# A nanobody against a DUF4911 protein from Caldisericum exile

The starting design is a 123-residue nanobody that lies across a mostly helical face of its target, a DUF4911 domain-containing protein from Caldisericum exile. Every structure and outcome here is a computational prediction, untested by experiment.

Target sequence: MEDLNEVKKREVVRRIKMKKEWIWFVQAIFEDTHMAAITLGDSESLTFFYDKKNEDFINEYLSKIFAFLEKEDL

Starting binder: QVQLQESGGGLVQPGGSLRLSCAASGDGFDKYAMGWYRQAPGHQRELVAVKLAPDFDLYTESVKGRFTISRDNARKMVYLQMNSLKPEDTAVYYCNAMGKRPGGGPGRANRYWGQGTQVTVSS

The predicted pose of the binder on its target:
Amino acid sequence: MEDLNEVKKREVVRRIKMKKEWIWFVQAIFEDTHMAAITLGDSESLTFFYDKKNEDFINEYLSKIFAFLEKEDL
Amino acid sequence: QVQLQESGGGLVQPGGSLRLSCAASGDGFDKYAMGWYRQAPGHQRELVAVKLAPDFDLYTESVKGRFTISRDNARKMVYLQMNSLKPEDTAVYYCNAMGKRPGGGPGRANRYWGQGTQVTVSS
């Protein structure tokens, strides 16, 4: 796995807007996956840091989590 | 509030199977995202599987195709079928409920955890 250190340079930084009420849930789930580091962006966004090779996984999770949260009456 | 109790852990050889069960009591079970998490010695607790909706399951990559989460809202049960077990799956497995409930707030997950059940995969 000698190429893993070079892959660190392909880290993706992505700011994603969402409802303020969703931030706690999205942050909790993704921190539990250990596939991304997350910081609070502003009051209505999270900033994701992840290896680009995990982007399909991140997108799949976001899509499903958002679908779930749309059904919750916040 | 919801209370969770896991069962079904044990010692199994590599390649074996186990089925974990989580019994929930309390109000609002059907409004929670139910999941299974695990923690091995020296590691952070990690997500294994979450059942978000009838057709929406999330799995950590290392268990895809081997583990299946399911839930029975009528019986307030959550299950984790674990097949093709590997030594790397050795951990304490926790049932988790997460969602919007009284007492939750912005920036804090409204989470409920069971006590955990030990799964050991060893020859």

Numbering runs sequentially along each chain, without an antibody scheme. The binder's three CDR loops cover a hydrophobic patch formed by target Trp24, Phe25, Ile29, Tyr61, Ile65 and Phe68. Its framework sits against target Asp32 and His34, and salt bridges join binder Arg111 to target Asp32 and binder Lys64 to target Glu60. Each candidate is made from, and compared with, the baseline, meaning the best design so far.

## 1. Lys100 to Ile

With Lys100 to Ile in CDR3, the binder is predicted to bind more strongly. The lysine rests only on target Leu74, whereas isoleucine also reaches Phe25, Phe68 and Glu72. A branched hydrocarbon plausibly suits these aromatic rings, at least in this design. The candidate becomes the baseline.

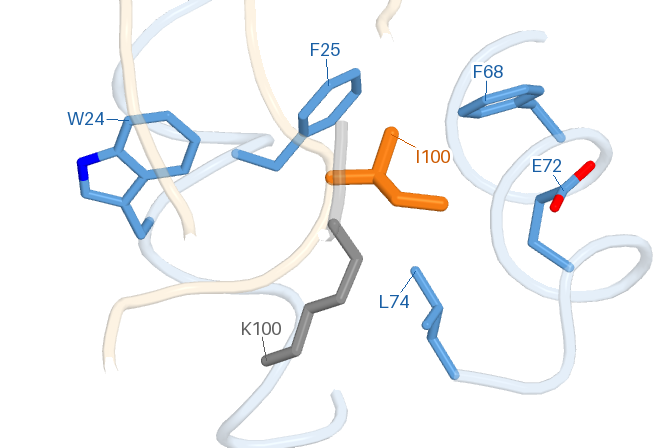
Lys100 to Ile, with the old side chain gray, the new one orange, and target Trp24, Phe25, Phe68, Glu72 and Leu74 blue. Each close-up shows one of several predicted models, with close polar atoms joined by dashes; the text follows the consensus of the predictions, so the two can differ.

## 2. Met98 to Tyr and Arg111 to His

Once Met98 to Tyr and Arg111 to His are made in CDR3, binding is expected to fall sharply. In the baseline, the methionine lies against target Trp24, Phe25 and Ile29, while the arginine touches Trp24 and pairs with Asp32. The variant cannot be placed reliably, so its contacts are unknown. Crowding by tyrosine or loss of the positive charge could contribute, and neither substitution is kept.

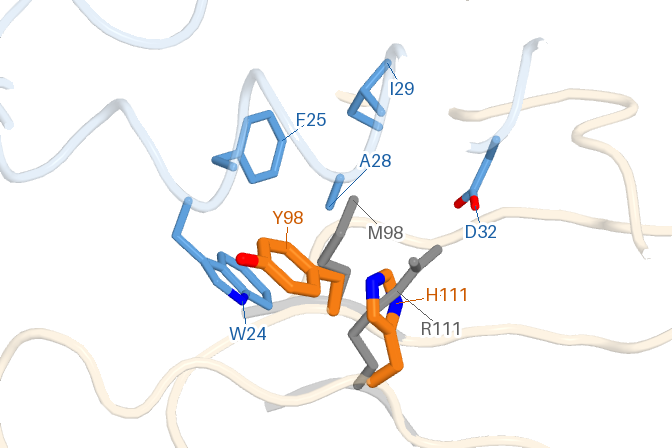
Met98 to Tyr and Arg111 to His, laid onto the earlier pose beside target Trp24, Phe25, Ala28, Ile29 and Asp32.

## 3. Leu52 to Phe and Met98 to Arg

Carrying Leu52 to Phe and Met98 to Arg, the binder has weaker predicted binding. Leu52, in CDR2, normally nestles among target Phe25, Ile65 and Phe68, and Met98 shares Phe25 with it. Again no trustworthy pose emerges. Extra bulk or a charge in this oily patch could be responsible, and the baseline stands.

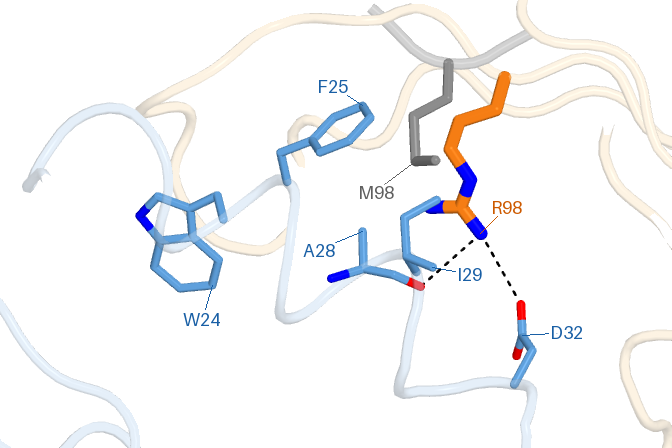
Met98 to Arg, with target Trp24, Phe25, Ala28, Ile29 and Asp32.

## 4. Met98 to Phe

In the Met98 to Phe variant, the modelled interaction weakens. The ring keeps target Phe25 and Ile29 and picks up Ala28, but loses Trp24. Because this substitution comes alone, it suggests that being hydrophobic is not enough here and that a rigid ring fits poorly. Methionine stays.

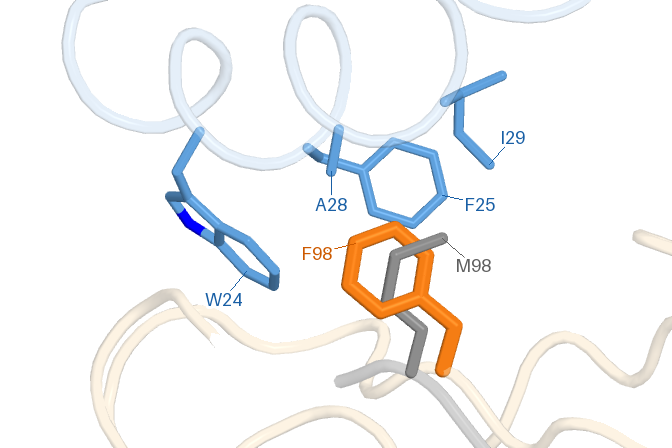
Met98 to Phe, with target Trp24, Phe25, Ala28 and Ile29.

## 5. Asp57 to Glu and Pro102 to Tyr

Changing Asp57 to Glu and Pro102 to Tyr loosens the binder's predicted hold. In CDR2, the backbone hydrogen bond between position 57 and target Lys64 dwindles to a faint contact. In CDR3, tyrosine leans on target Trp24, where proline only grazes Glu21 and Trp24, but binder Leu52 comes away from target Ile65. The losses around CDR2 may outweigh the new aromatic contact, and the pair is dropped.

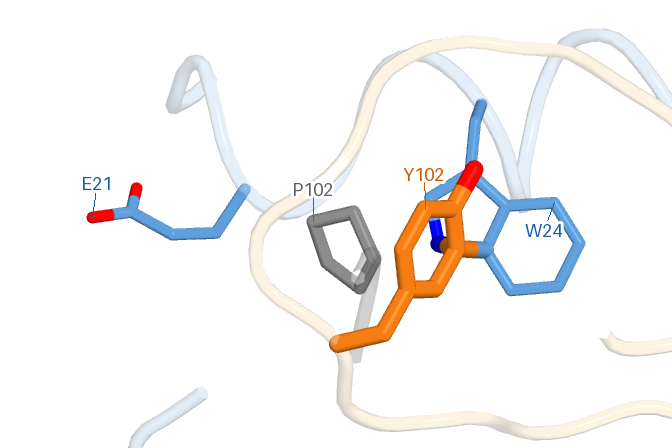
Pro102 to Tyr, with target Glu21 and Trp24.

## 6. Met98 to Leu and Ala109 to Asn

If you change Met98 to Leu and Ala109 to Asn, predicted binding rises greatly. Leucine keeps target Trp24, Phe25 and Ile29 and adds Ala28, while asparagine gives up alanine's contact with Trp24. In the framework, binder Arg45 gains a salt bridge to target Asp32 and binder Leu47 meets target Thr33, although binder Ile100 loses target Leu74.

A compact aliphatic side chain at 98 may let the whole binder seat better, but the two substitutions are not tested separately. Both enter the baseline.

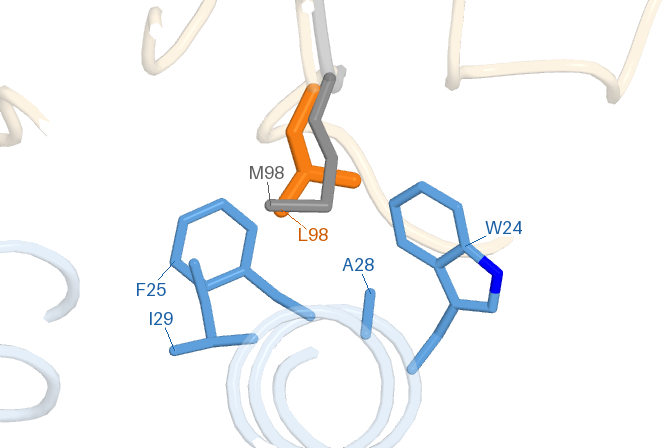
Met98 to Leu, with target Trp24, Phe25, Ala28 and Ile29.

## 7. Leu58 to Ala and Asn110 to Ser

Bearing Leu58 to Ala and Asn110 to Ser, the binder is predicted to bind far less strongly. Leu58, in CDR2, spans target Tyr61, Lys64 and Ile65, whereas alanine reaches only Tyr61. Serine loses the asparagine's contact with target Trp24.

The pose shifts too. Binder Val50 and Phe56 come against target Tyr61, while target Asp32 loses its salt bridge to binder Arg45 and its backbone hydrogen bond to binder Leu47. Shortening these side chains seems to unseat the binder, though either could be the cause. Neither substitution is kept.

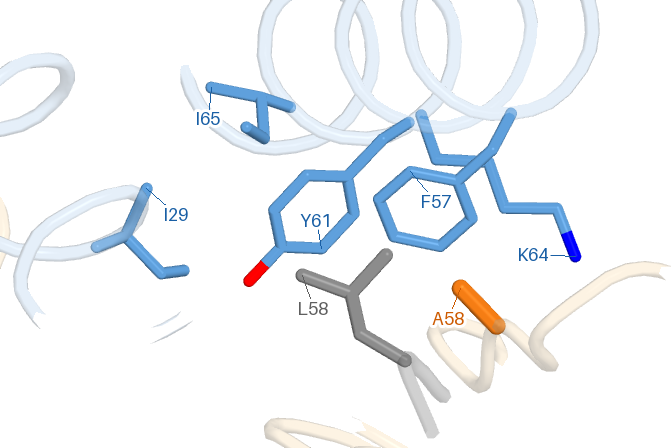
Leu58 to Ala, with target Ile29, Phe57, Tyr61, Lys64 and Ile65.

## 8. Lys31 to Ser and Ala33 to Val

With Lys31 to Ser and Ala33 to Val in CDR1, binding is expected to increase. Position 31 has no persistent target contact either way. Ala33 by now touches only target Phe25, and valine extends to Phe68 as well. Better filling beside those rings is a plausible explanation, though serine could act indirectly. Both are carried forward.

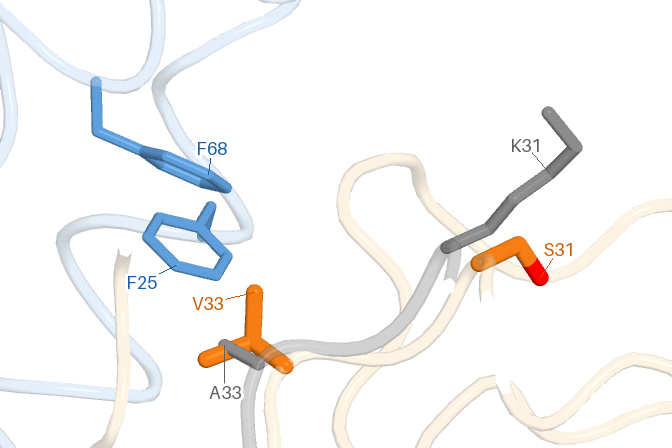
Ala33 to Val and Lys31 to Ser, with target Phe25 and Phe68.

## 9. Val50 to Leu and Phe56 to Leu

Carrying Val50 to Leu and Phe56 to Leu in CDR2, the binder is essentially unchanged in predicted binding. Position 50 stays on target Ile29, while position 56 keeps Phe68 and trades Ala67 for Lys64. Binder Leu98 loses target Ile29, so packing appears to be redistributed without net gain. The baseline remains.

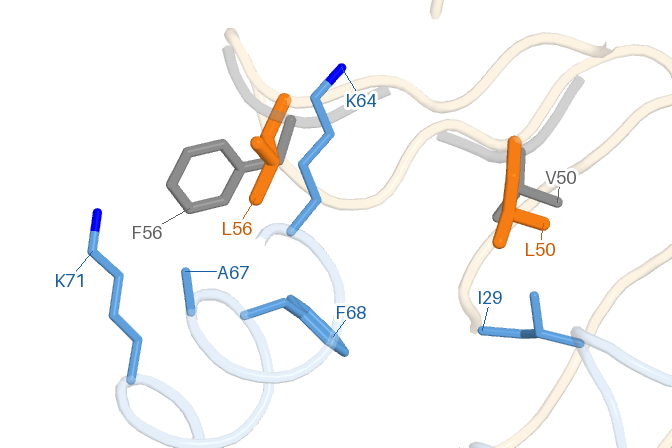
Phe56 to Leu and Val50 to Leu, with target Ile29, Lys64, Ala67, Phe68 and Lys71.

## 10. Tyr59 to Trp

In the Tyr59 to Trp variant, the computed interaction is about as strong as before. This position hydrogen-bonds to target Tyr61 through its backbone, which tryptophan does equally well. The larger ring adds no contact and is not adopted.

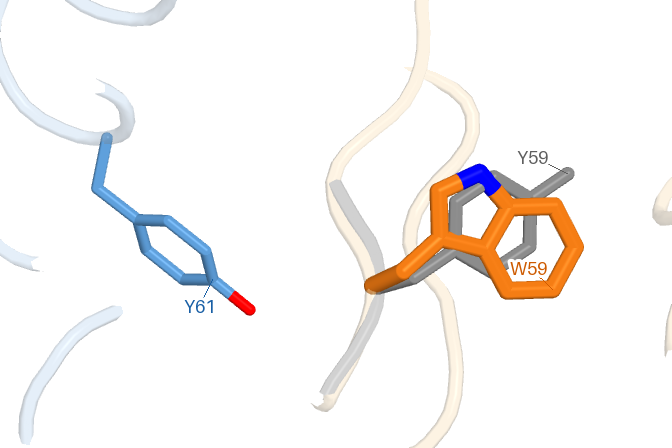
Tyr59 to Trp, with target Tyr61.

## 11. Asp57 to Glu

Changing Asp57 to Glu alone leaves the predicted hold much the same, and aspartate stays. This time the backbone hydrogen bond to target Lys64 survives. That casts suspicion on Pro102 to Tyr in candidate 5, although the baseline has changed since then.

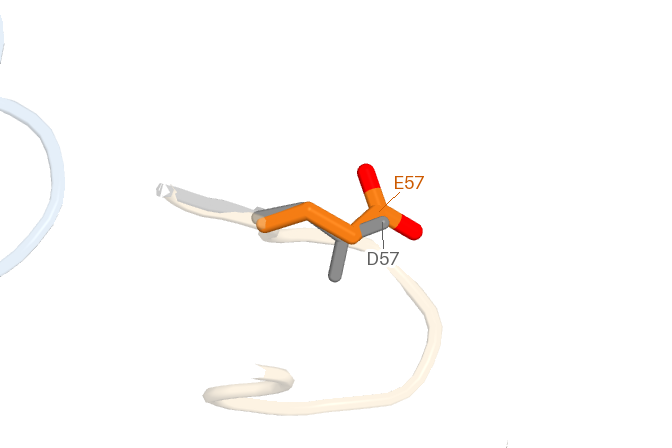
Asp57 to Glu, with no target residue near enough to draw.

## 12. Ile100 to Lys

If you revert Ile100 to Lys, predicted binding stays about level. Isoleucine here contacts target Phe68 and Glu72. Lysine keeps both, adds Leu74 and forms a salt bridge with Glu72, which it lacks in the starting design. The advantage seen in candidate 1 thus seems to depend on context: lysine can serve when its stem packs and its charge finds a partner. Isoleucine is retained.

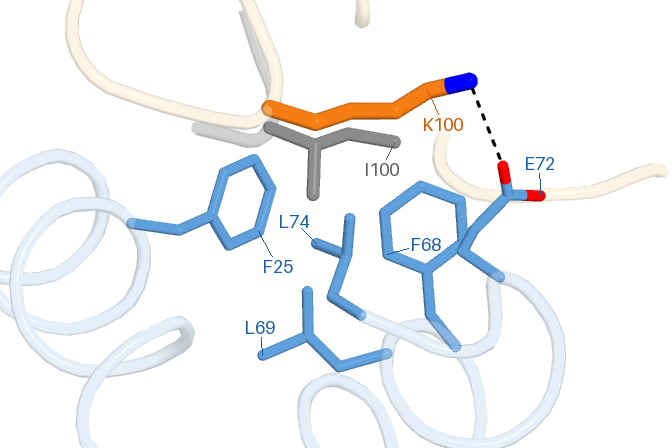
Ile100 to Lys, with target Phe25, Phe68, Leu69, Glu72 and Leu74.

## 13. Tyr59 to Leu

Bearing Tyr59 to Leu, the binder is predicted to bind with similar strength. The backbone bond to target Tyr61 persists, and binder Ile100 regains target Leu74 without evident benefit. A ring appears unnecessary at 59, but the baseline keeps its tyrosine.

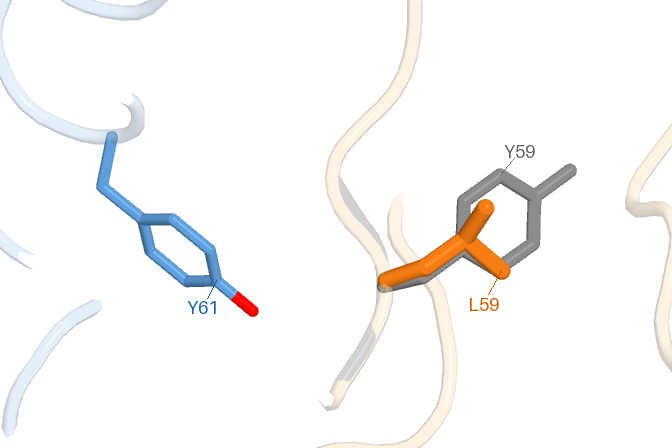
Tyr59 to Leu, with target Tyr61.

## 14. Pro102 to Ser and Arg111 to Met

Once Pro102 to Ser and Arg111 to Met are made, binding is expected to stay near the baseline. Serine loses proline's contact with target Trp24. Methionine only brushes target Ala28, giving up the arginine's hydrogen bond to that backbone and its salt bridge to Asp32. The bridge looks dispensable here, perhaps because binder Arg45 also pairs with Asp32. Neither substitution is adopted.

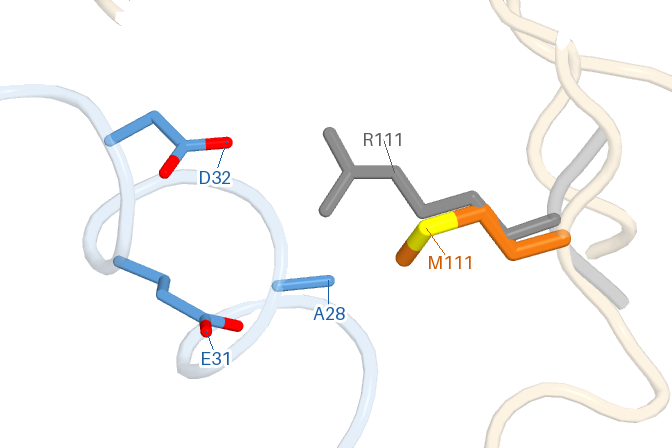
Arg111 to Met, with target Ala28, Glu31 and Asp32.

## 15. Phe56 to Ile

Carrying Phe56 to Ile, the binder improves in predicted binding and becomes the baseline. Phenylalanine lies on target Ala67 and Phe68, whereas isoleucine lies on Lys64 and Phe68. Leucine has those same partners in candidate 9 without a gain, so contacts alone do not explain the result. Isoleucine's branching may fit better, or Val50 to Leu may have masked a benefit there.

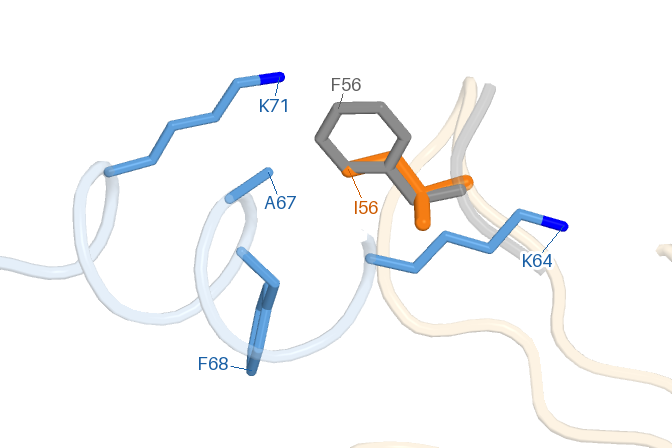
Phe56 to Ile, with target Lys64, Ala67, Phe68 and Lys71.

## 16. Tyr59 to Arg and Pro102 to Gly

In the variant with Tyr59 to Arg and Pro102 to Gly, the modelled interaction is roughly preserved. Arginine maintains the backbone bond to target Tyr61, glycine loses target Trp24, and binder Arg45 gains packing against target Asp32. Neither original side chain seems essential, and the baseline stands.

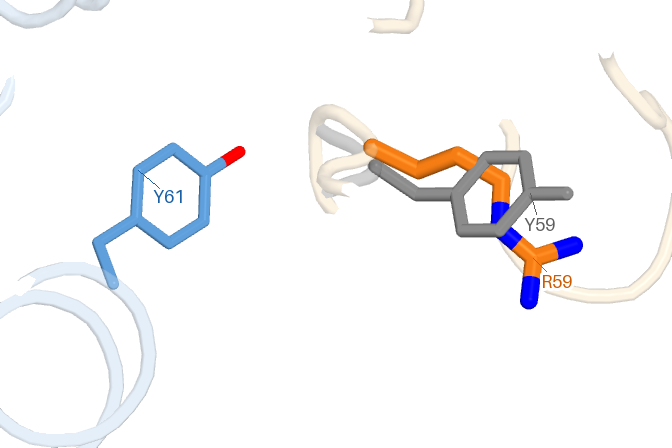
Tyr59 to Arg, with target Tyr61.

## 17. Gly107 to Leu

Changing Gly107 to Leu in CDR3 makes the predicted hold neither tighter nor looser. Glycine just skims target Trp24, and leucine finds no lasting partner. With nothing to pack against, the added hydrocarbon presumably has little to offer, and glycine stays.

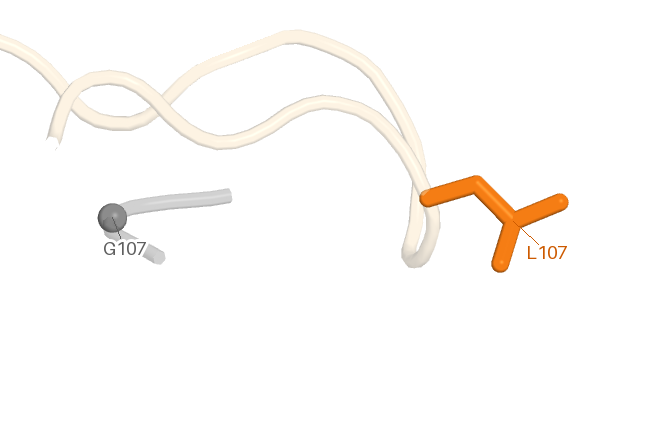
Gly107 to Leu, with the old binder laid onto the new pose and no target residue near enough to draw.

## 18. Arg101 to Asn

If you change Arg101 to Asn, predicted binding hardly moves. Arginine makes only glancing contact with target Leu74, and asparagine is similarly tentative with Trp24 and Leu74. This CDR3 position appears peripheral, and arginine is kept.

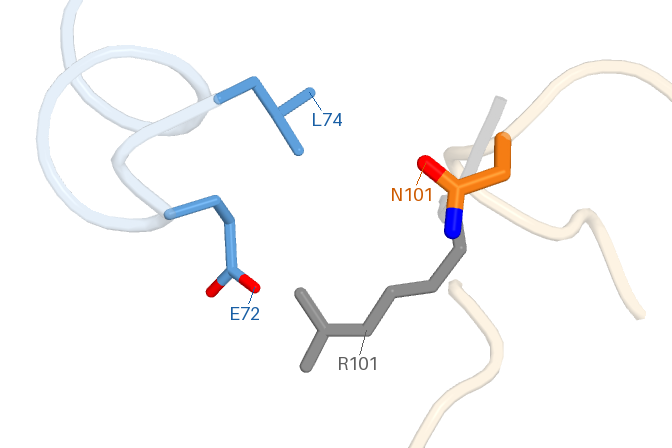
Arg101 to Asn, with target Glu72 and Leu74.

## What this target wants from a binder

The best design is candidate 15, which carries Lys31 to Ser, Ala33 to Val, Phe56 to Ile, Met98 to Leu, Lys100 to Ile and Ala109 to Asn. It is predicted to bind far better than the starting design, with a confidently modelled interface.

Final binder: QVQLQESGGGLVQPGGSLRLSCAASGDGFDSYVMGWYRQAPGHQRELVAVKLAPDIDLYTESVKGRFTISRDNARKMVYLQMNSLKPEDTAVYYCNALGIRPGGGPGRNNRYWGQGTQVTVSS

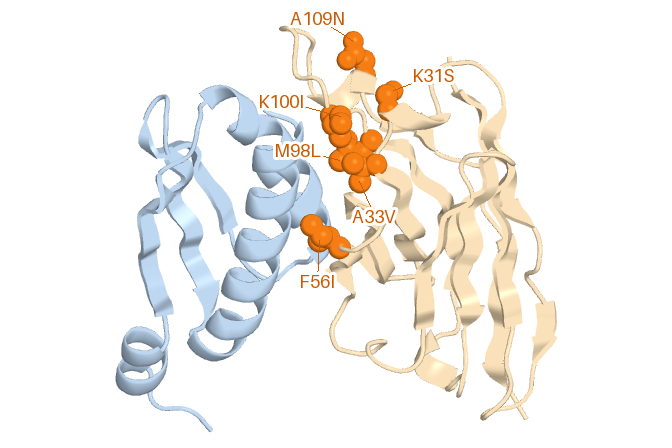
The final complex, with the target pale blue, the binder pale orange and the side chains that differ from the start as orange spheres.

The predictions favor branched aliphatic side chains against the target's aromatic patch. Binder Val33, Leu52, Ile56 and Ile100 surround target Phe68, binder Leu98 covers target Phe25, Ala28 and Ile29, and binder Leu58 spans target Tyr61, Lys64 and Ile65. Lysine can also serve at 100 when it reaches target Glu72.

They also favor keeping the framework seated on target Asp32, through the Arg45 salt bridge and the Leu47 backbone bond, though neither residue is itself varied. Binder positions 57 and 59 contribute backbone hydrogen bonds and can accept other side chains, while the substitutions tried at 101, 107 and 111 bring no gain.

The clearest thing to avoid is an aromatic ring at binder position 98. On evidence from paired substitutions only, the predictions also caution against arginine at 98, a ring at 52, tyrosine at 102, histidine at 111, and shortening Leu58 and Asn110.